# Antibody Fv variants against a bacterial guanylate cyclase domain-containing protein

The starting design is an antibody Fv with no reliably predicted placement on its target, a bacterial guanylate cyclase domain-containing protein. All structures and binding outcomes here come from computation, not experiment.

Target sequence: MTSMNEDIAKNIVFDKLLGENSIPVRLRTKSSFSMGEIKILYHALDFLIDFYQEKTEIPKKLALVFVDVYGAFSFREGMYDKKMLNELEDIGIELQDKATQLLS

Starting design: VH: QVQLVQSGAEVKKPGASVKVSCKASGYTFTDAEIHWVRQAPGQGLEWVGWINAEEGFAVYAQKFRGRVTMTRDTSISTAYMELSRLRSDDTAVYYCARVLLLLIISSWYLDPWGRGTLVTVSS VL: QAVLTQPPSVSGAPGQRVTISCTGSSSNFGRRRYVHWYQQLPGTAPKLLIYENNKRPSGVPDRFSGSKSGTSASLAITGLQAEDEADYYCQSLGGGHLAYVFGGGTQLTVL

Predicted starting complex, target first:
């Protein structure tokens, strides 16, 4: 059984949103990802929101994740069909909302 | 044909624990998550939580946090729900149900459902 | 917590049309949130009836239809038959996309 803690949650966020195998990169290269990865990413962010709610500092690398998170899930018309573009935008908006909660 | 086969009915005393199983067949177990939903006699459906089959992460409804544990064994395509510190109002049918992890969030619906496992908690 | 509200019961005669409402908040029915419907025949497990507001899975007759507008969704059953006597539940995701929320259920009686 896998239990969430700060190190696991941060590594999920870094793996899914930063670097060459991240979801944003896979979206740009038309490589596959699963919505299960999105659910687990949301779970990790919710854990971190709770973990940091009483703290005044966060790691710089964690803050870096959110610099362009909305734009990472926004695509020009034609890159994906309209239903997919809308779903991706919804993911970006949700991630931005979680980032706001984390940094508030 | 996709099927979820659940373990048999259980009778427990207050304070005990119960572990219900849900064996999946007819699809790739790790492509989905297993949800647990309960229904007390004469009552509606109540969501308990889900477990991701591939990663093993679980999310629980707030009402059950601290009392429920969801696990799975990918080698036998089986998910488990364990509920501890049982009380009489935990008497219910406990269903498992599948959610395929599709690319479209809007498609995260429950299909199929197991037949349910009756858990009766009585002194 | 988000709540989906359904009438506790509805009834209709064979051949008639009935509708079952499901009313939520903006957190349930807001931007691109979908409603799914489940039918539970007496003594059986729930079964997916309508997904993504208005789509029918294979094997569900076209006399079942769904719609969603604003914070309200509706299941319609036309040509009502005795075997439609069941409990019906709407379902959506919670505000964070991780929790699932069911309506209270509607008992349909065929007169």
């Amino acid at each position: 059984m896998t239990s969430m803690n700060e190190d696991i949650a941060k590594n999920i966020v870094f793996d899914k949103l930063l670097g060459e195998n991240s979801i944003p990169v896979r979206l740009r290269t038309k490589s596959s990802f699963s919505m299960g990865e999105i659910k687990i990413l949301y779970h990790a962010l919710d854990f971190l929101i709770d973990f940091y709610q009483e703290k005044t500092e966060i790691p710089k690398k964690l803050a870096l994740v959110f610099v362009d998170v909305y734009g990472a899930f926004s695509f020009r018309e034609g890159m994906y069909d309209k239903k997919m573009l809308n779903e991706l935008e919804d993911i970006g908006i949700e991630l931005q909302d979680k980032a706001t909660q984390l940094l508030s | 044909q996709v099927q979820l086969v659940q373990s048999g009915a259980e009778v427990k005393k207050p304070g005990a624990s119960v572990k219900v199983s849900c064996k999946a067949s007819g699809y790739t177990f790790t492509d989905a998550e297993i949800h647990w939903v309960r229904q007390a006699p004469g009552q509606g459906l109540e969501w308990v939580g889900w477990i991701n089959a591939e990663e093993g992460f679980a999310v629980y409804a707030q009402k059950f946090r601290g009392r429920v544990t969801m696990t799975r064994d990918t080698s036998i395509s089986t998910a488990y729900m364990e509920l501890s510190r049982l009380r009489s109002d935990d008497t219910a049918v406990y269903y498992c149900a599948r959610v395929l992890l599709l690319l479209i969030i809007s498609s995260w619906y429950l299909d199929p459902w197991g037949r349910g496992t009756l858990v009766t908690v009585s002194s | 917590q988000a709540v989906l509200t359904q009438p506790p019961s509805v009834s209709g005669a064979p051949g008639q049309r009935v509708t079952i409402s499901c009313t939520g908040s903006s957190s349930n029915f807001g931007r691109r949130r979908y409603v799914h419907w489940y039918q539970q025949l007496p003594g059986t497990a729930p079964k997916l009836l309508i997904y993504e507001n208005n789509k029918r899975p294979s094997g569900v007759p076209d006399r079942f239809s769904g719609s969603k507008s604003g914070t309200s969704a509706s299941l319609a059953i036309t040509g009502l038959q005795a075997e439609d006597e069941a409990d019906y539940y709407c379902q959506s995701l919670g505000g964070g996309h991780l929790a699932y929320v069911f309506g209270g259920g509607t008992q349909l009686t065929v007169l």

The prefixes H: and L: mark the binder's heavy and light chains, and unprefixed residues belong to the target. Numbering is sequential along each chain. Each mutant is made from, and compared with, the best design so far, called the incumbent.

## 1. L:H97I

L:H97I replaces a CDR-L3 histidine whose contacts cannot be assigned in the starting design. The binder with this edit is predicted to outbind the incumbent by a wide margin and takes its place. The isoleucine rests against Y42 and E94, both in helices. A nonpolar side chain probably suits the tyrosine ring and the glutamate's methylene groups better than a polar imidazole does.

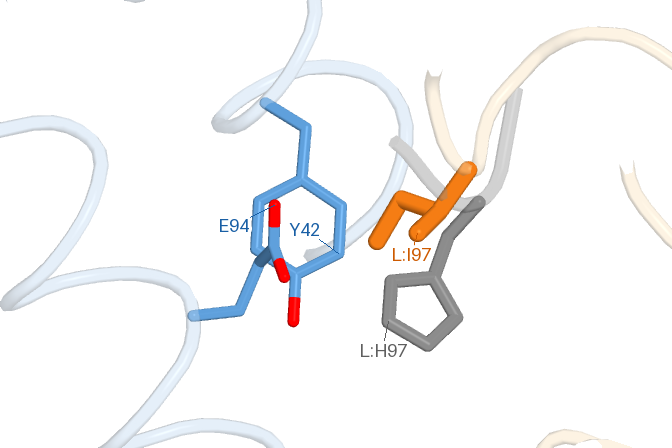
L:H97I beside Y42 and E94, with the old side chain gray, the new one orange and target residues blue. Each close-up shows one of several predicted models, with close polar atoms joined by dashes; the description keeps to bonds found in a majority of the models.

## 2. H:L102E

H:L102E puts an acid in place of a CDR-H3 leucine that has no consistent target contact. The modeled complex suggests that the edit loosens binding. The glutamate only grazes M35, and the hydrogen bond from H:S106 to E87 disappears. The added charge may shift the loop.

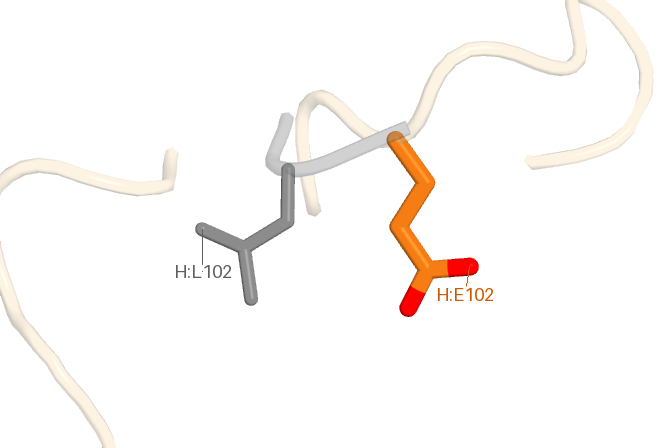
H:L102E, with no target residue near enough to draw.

## 3. H:V59Q

H:V59Q alters a CDR-H2 valine that lies against H43. In the prediction, this mutant seems to bind far less strongly than the incumbent. It no longer docks reliably, which suggests that a longer, polar side chain fits poorly beside the histidine ring.

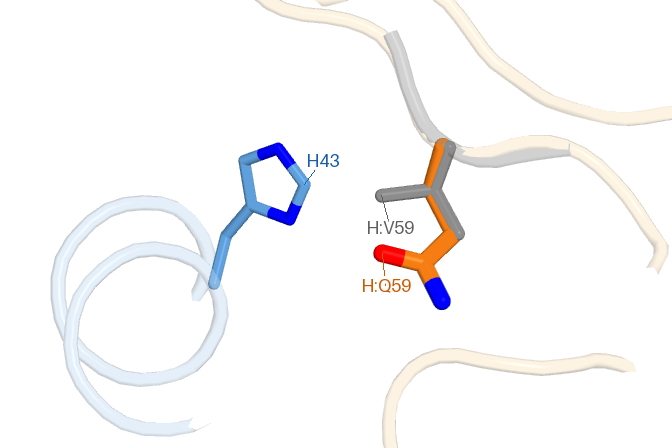
H:V59Q shown with H43.

## 4. H:L101K, H:I105L, L:L98N and L:Y100R

In CDR-H3, H:L101K replaces a leucine lying on M35 and G36, and H:I105L an isoleucine grazing M35 and E87. In CDR-L3, L:L98N replaces a leucine contacting K39, Y42 and H43, and L:Y100R a tyrosine hydrogen-bonded to K39. Predicted binding under these edits is severely impaired, and no dependable complex emerges. Positive charge near K39 and lost hydrophobic contact are plausible causes, but no single edit can be blamed.

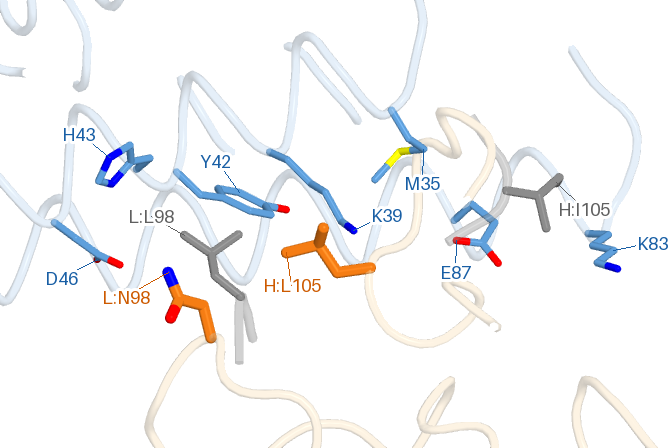
H:I105L and L:L98N overlaid on the earlier design's pose, with M35, K39, Y42, H43, D46, K83 and E87.

## 5. L:Y34E

L:Y34E changes a CDR-L1 tyrosine that brushes E87. As far as predicted binding goes, the edit is neutral, and the incumbent stays. The glutamate finds no regular partner. Elsewhere, H:L101 gains a backbone hydrogen bond with M35 while H:S106 loses its bond to E87, changes that may offset each other.

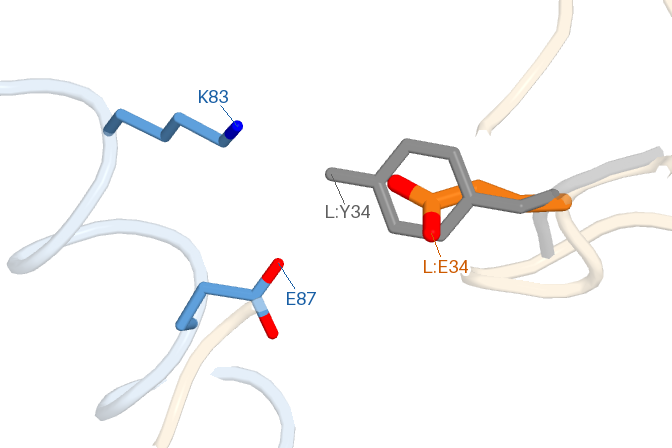
L:Y34E shown with K83 and E87.

## 6. H:L103V

H:L103V shortens a CDR-H3 leucine in marginal contact with S34 and M35. The binder with this edit is predicted to roughly match the incumbent and is not kept. The valine makes no persistent contact, and E87 gains packing from H:I105 while losing its bond to H:S106. The leucine appears to contribute little.

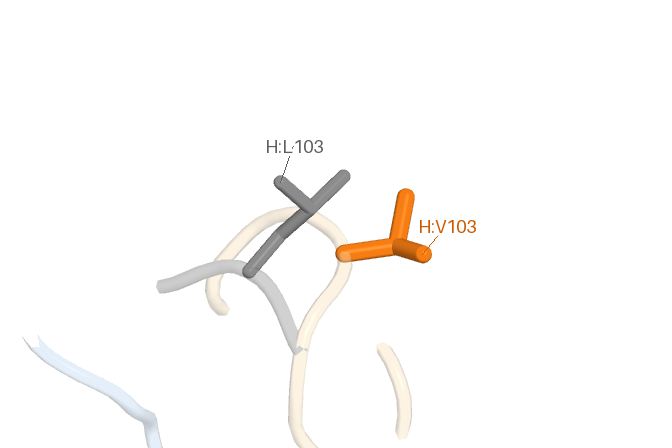
H:L103V, with no target residue near enough to draw.

## 7. H:G56Y, H:L103D, H:S106K and L:Y100R

H:G56Y replaces a CDR-H2 glycine that skims T2, and H:L103D the leucine near S34 and M35. H:S106K and L:Y100R replace hydrogen-bond partners of E87 and K39, respectively. Modeling suggests that together they greatly loosen binding, leaving the Fv's placement uncertain. L:Y100R is shared with mutant 4 and might repel K39, but neither mutant isolates it.

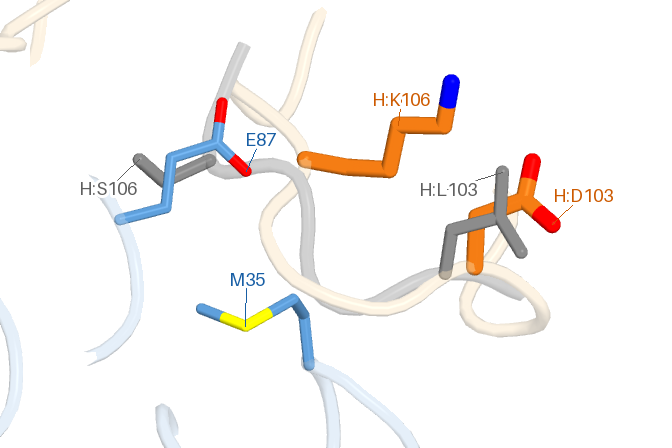
H:S106K and H:L103D shown with M35 and E87.

## 8. H:A58T

H:A58T enlarges a CDR-H2 alanine in light contact with H43. This mutant is predicted to bind much less strongly than the incumbent, with no well-defined binding mode. The alanine's slight contact does not explain so large an effect, although a β-branched residue might distort the local backbone.

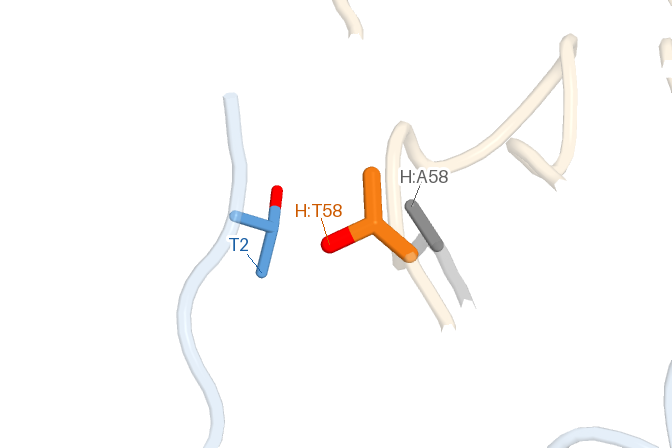
H:A58T shown with T2.

## 9. L:R31K

L:R31K exchanges a CDR-L1 arginine that leans on I93 and forms a salt bridge with E94. Computed binding under this edit is impaired. The lysine just reaches D90 and I93, and the salt bridge is gone. Because the charge is unchanged, arginine's length and broad guanidinium group probably matter here.

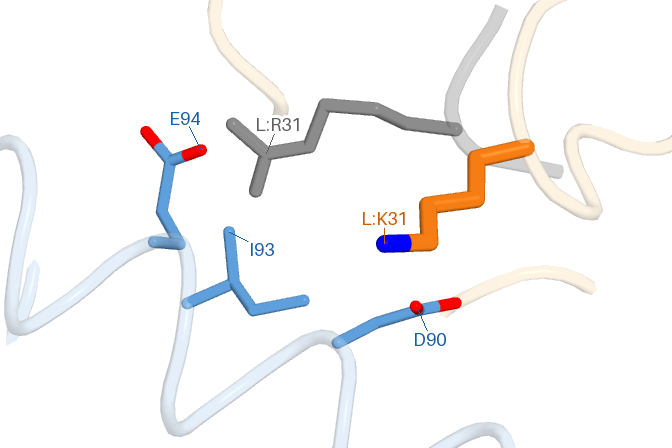
L:R31K shown with D90, I93 and E94.

## 10. H:L103F

H:L103F puts an aromatic ring in place of the leucine that skirts S34 and M35. For predicted binding, the edit is neutral and is not carried forward. The phenylalanine settles against M84 without evident benefit. As with valine, the position seems tolerant of a change in size.

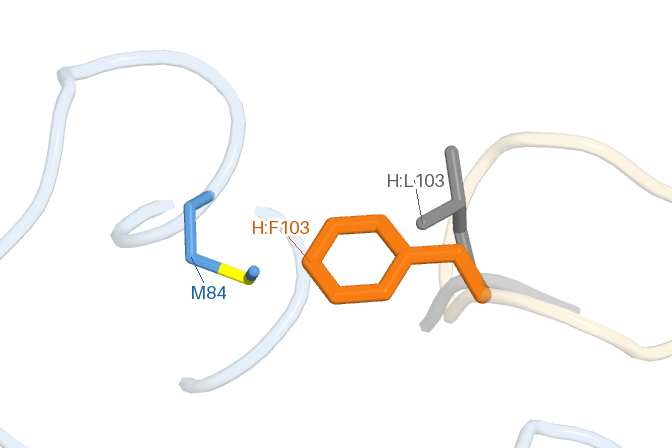
H:L103F shown with M84.

## 11. H:E33D

H:E33D shortens a CDR-H1 glutamate that lies along K39 and forms a salt bridge with it. The binder with this edit is expected to fall far short of the incumbent, and it cannot be placed with confidence. Aspartate keeps the charge but is probably too short to pair well with the lysine.

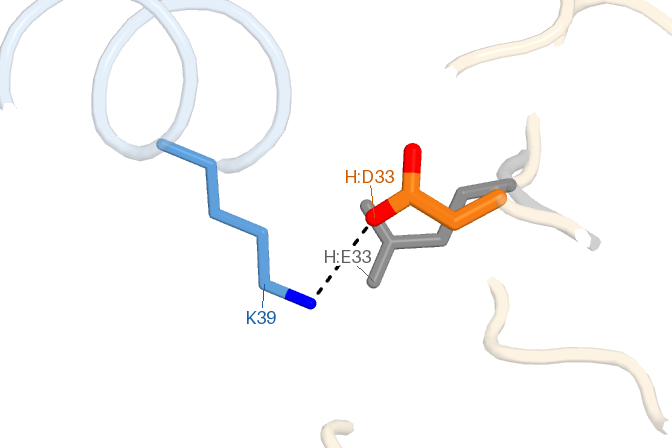
H:E33D shown with K39.

## 12. H:W108Q

H:W108Q replaces a CDR-H3 tryptophan that covers M35 and K39. The modeled complex suggests that the edit tightens binding greatly, and this mutant becomes the incumbent.

The glutamine hydrogen-bonds to K39. Elsewhere, H:E55 gains a salt bridge with K16, framework residue H:T69 meets M1, and H:L101 bonds backbone to backbone with M35, while H:S106 loses its bond to E87. Such scattered changes suggest that the benefit comes partly from a resettling of the whole interface.

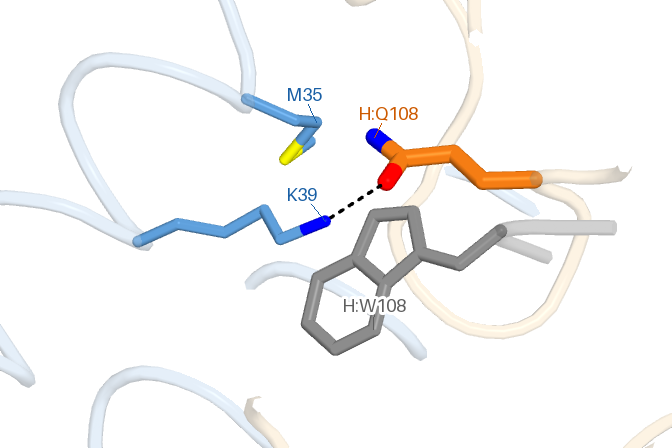
H:W108Q shown with M35 and K39.

## 13. H:I105N

H:I105N changes a CDR-H3 isoleucine that now nestles against M35, I38 and K39 and makes a backbone hydrogen bond to E87. In the model, the mutant seems to bind less strongly than the incumbent. The asparagine only brushes K83 and E87, H:I104 moves from K83 to F33, and H:Q108 gains packing on K39. Lost hydrophobic contact, poorly compensated in this version of the loop, is the likely cost.

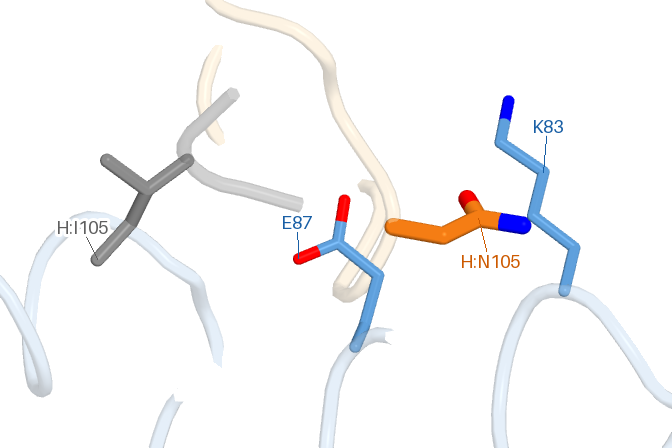
H:I105N with K83 and E87, the earlier binder overlaid on the mutant's pose.

## 14. H:L103G, H:I105N, H:S107A and H:Q108W

Within CDR-H3, H:L103G removes a side chain grazing M35, and H:I105N again replaces the isoleucine contacting M35, I38, K39 and E87. H:S107A replaces a serine hydrogen-bonded to K83, and H:Q108W restores tryptophan in place of the glutamine bonded to K39. Predicted binding under these edits is improved, and all four pass into the new incumbent.

H:N105 now lies against E87 and hydrogen-bonds to it. H:A107 contacts M35 and makes a backbone hydrogen bond to K39, while H:W108 and H:L101 press on both M35 and K39. H:I104 trades K83 for F33, H:E55 loses its salt bridge with K16, and L:R32 loses contact with N86.

H:I105N alone is unfavorable, and H:Q108W undoes an earlier gain, so their effects appear to depend on their neighbors. Glycine and alanine may let the loop adopt a shape that suits them, but neither is tested alone.

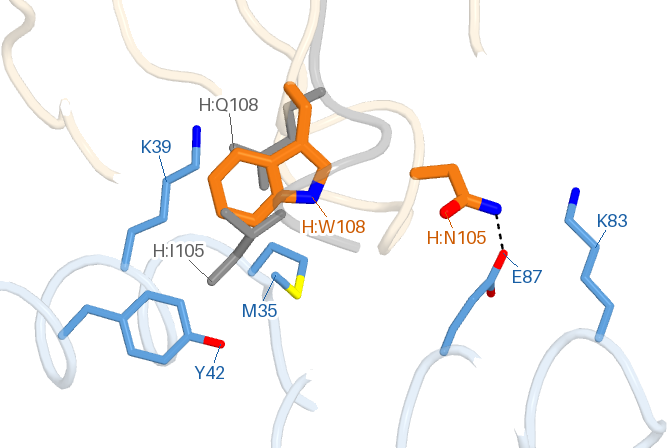
H:I105N and H:Q108W with M35, K39, Y42, K83 and E87, the earlier binder overlaid on the mutant's pose.

## 15. L:L98I

L:L98I moves the branch point of the CDR-L3 leucine that sits against K39, Y42 and H43. As far as predicted binding goes, the edit is highly detrimental. The isoleucine keeps Y42 and H43 but loses K39. In CDR-H2, the backbone hydrogen bonds from H:E55 to T2 and H:A58 to H43 vanish, as does the contact of H:F57 with I8. A small change in shape may therefore tilt the Fv on the target.

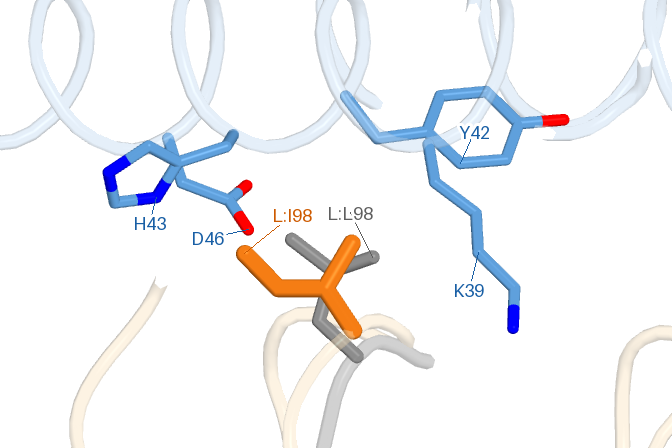
L:L98I shown with K39, Y42, H43 and D46.

## The final design and what the target favors

The best design is mutant 14, which differs from the start by L:H97I, H:L103G, H:I105N and H:S107A. It is predicted to bind far better than the start, through a confidently modeled interface.

Final design: VH: QVQLVQSGAEVKKPGASVKVSCKASGYTFTDAEIHWVRQAPGQGLEWVGWINAEEGFAVYAQKFRGRVTMTRDTSISTAYMELSRLRSDDTAVYYCARVLLLGINSAWYLDPWGRGTLVTVSS VL: QAVLTQPPSVSGAPGQRVTISCTGSSSNFGRRRYVHWYQQLPGTAPKLLIYENNKRPSGVPDRFSGSKSGTSASLAITGLQAEDEADYYCQSLGGGILAYVFGGGTQLTVL

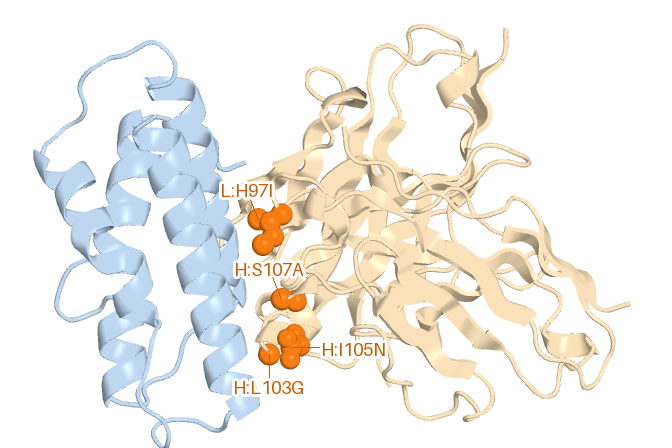
The final complex, with the target pale blue, the binder pale orange and side chains that differ from the start as orange spheres.

The predictions favor a binder that grips the helix running from M35 through H43 and surrounds K39. That lysine takes a salt bridge from H:E33 and hydrogen bonds from L:Y100 and the H:A107 backbone, while H:W50, H:L101, H:W108 and L:L98 enclose it. Around Y42 and H43, aliphatic residues of specific shape are preferred: L:I97, L:L98 and H:V59, with the small H:A58 alongside. The aromatic H:F57 spans I40, H43 and the target's N-terminal region.

The stretch from K83 to K98 is met largely by polar partners. L:R32 pairs with D90, L:R33 with E94 and L:E52 with K83, and H:N105 hydrogen-bonds to E87. Heavy-chain position 103 tolerates several uncharged residues, whereas positions 105 and 108 are best chosen together with the rest of CDR-H3.

The predictions disfavor an acid in place of H:L102, glutamine in place of H:V59 and, less certainly, positive charge near K39. They also warn against the seemingly conservative H:E33D, H:A58T, L:R31K and L:L98I, which suggests that reach and branching matter on this surface even when charge is preserved.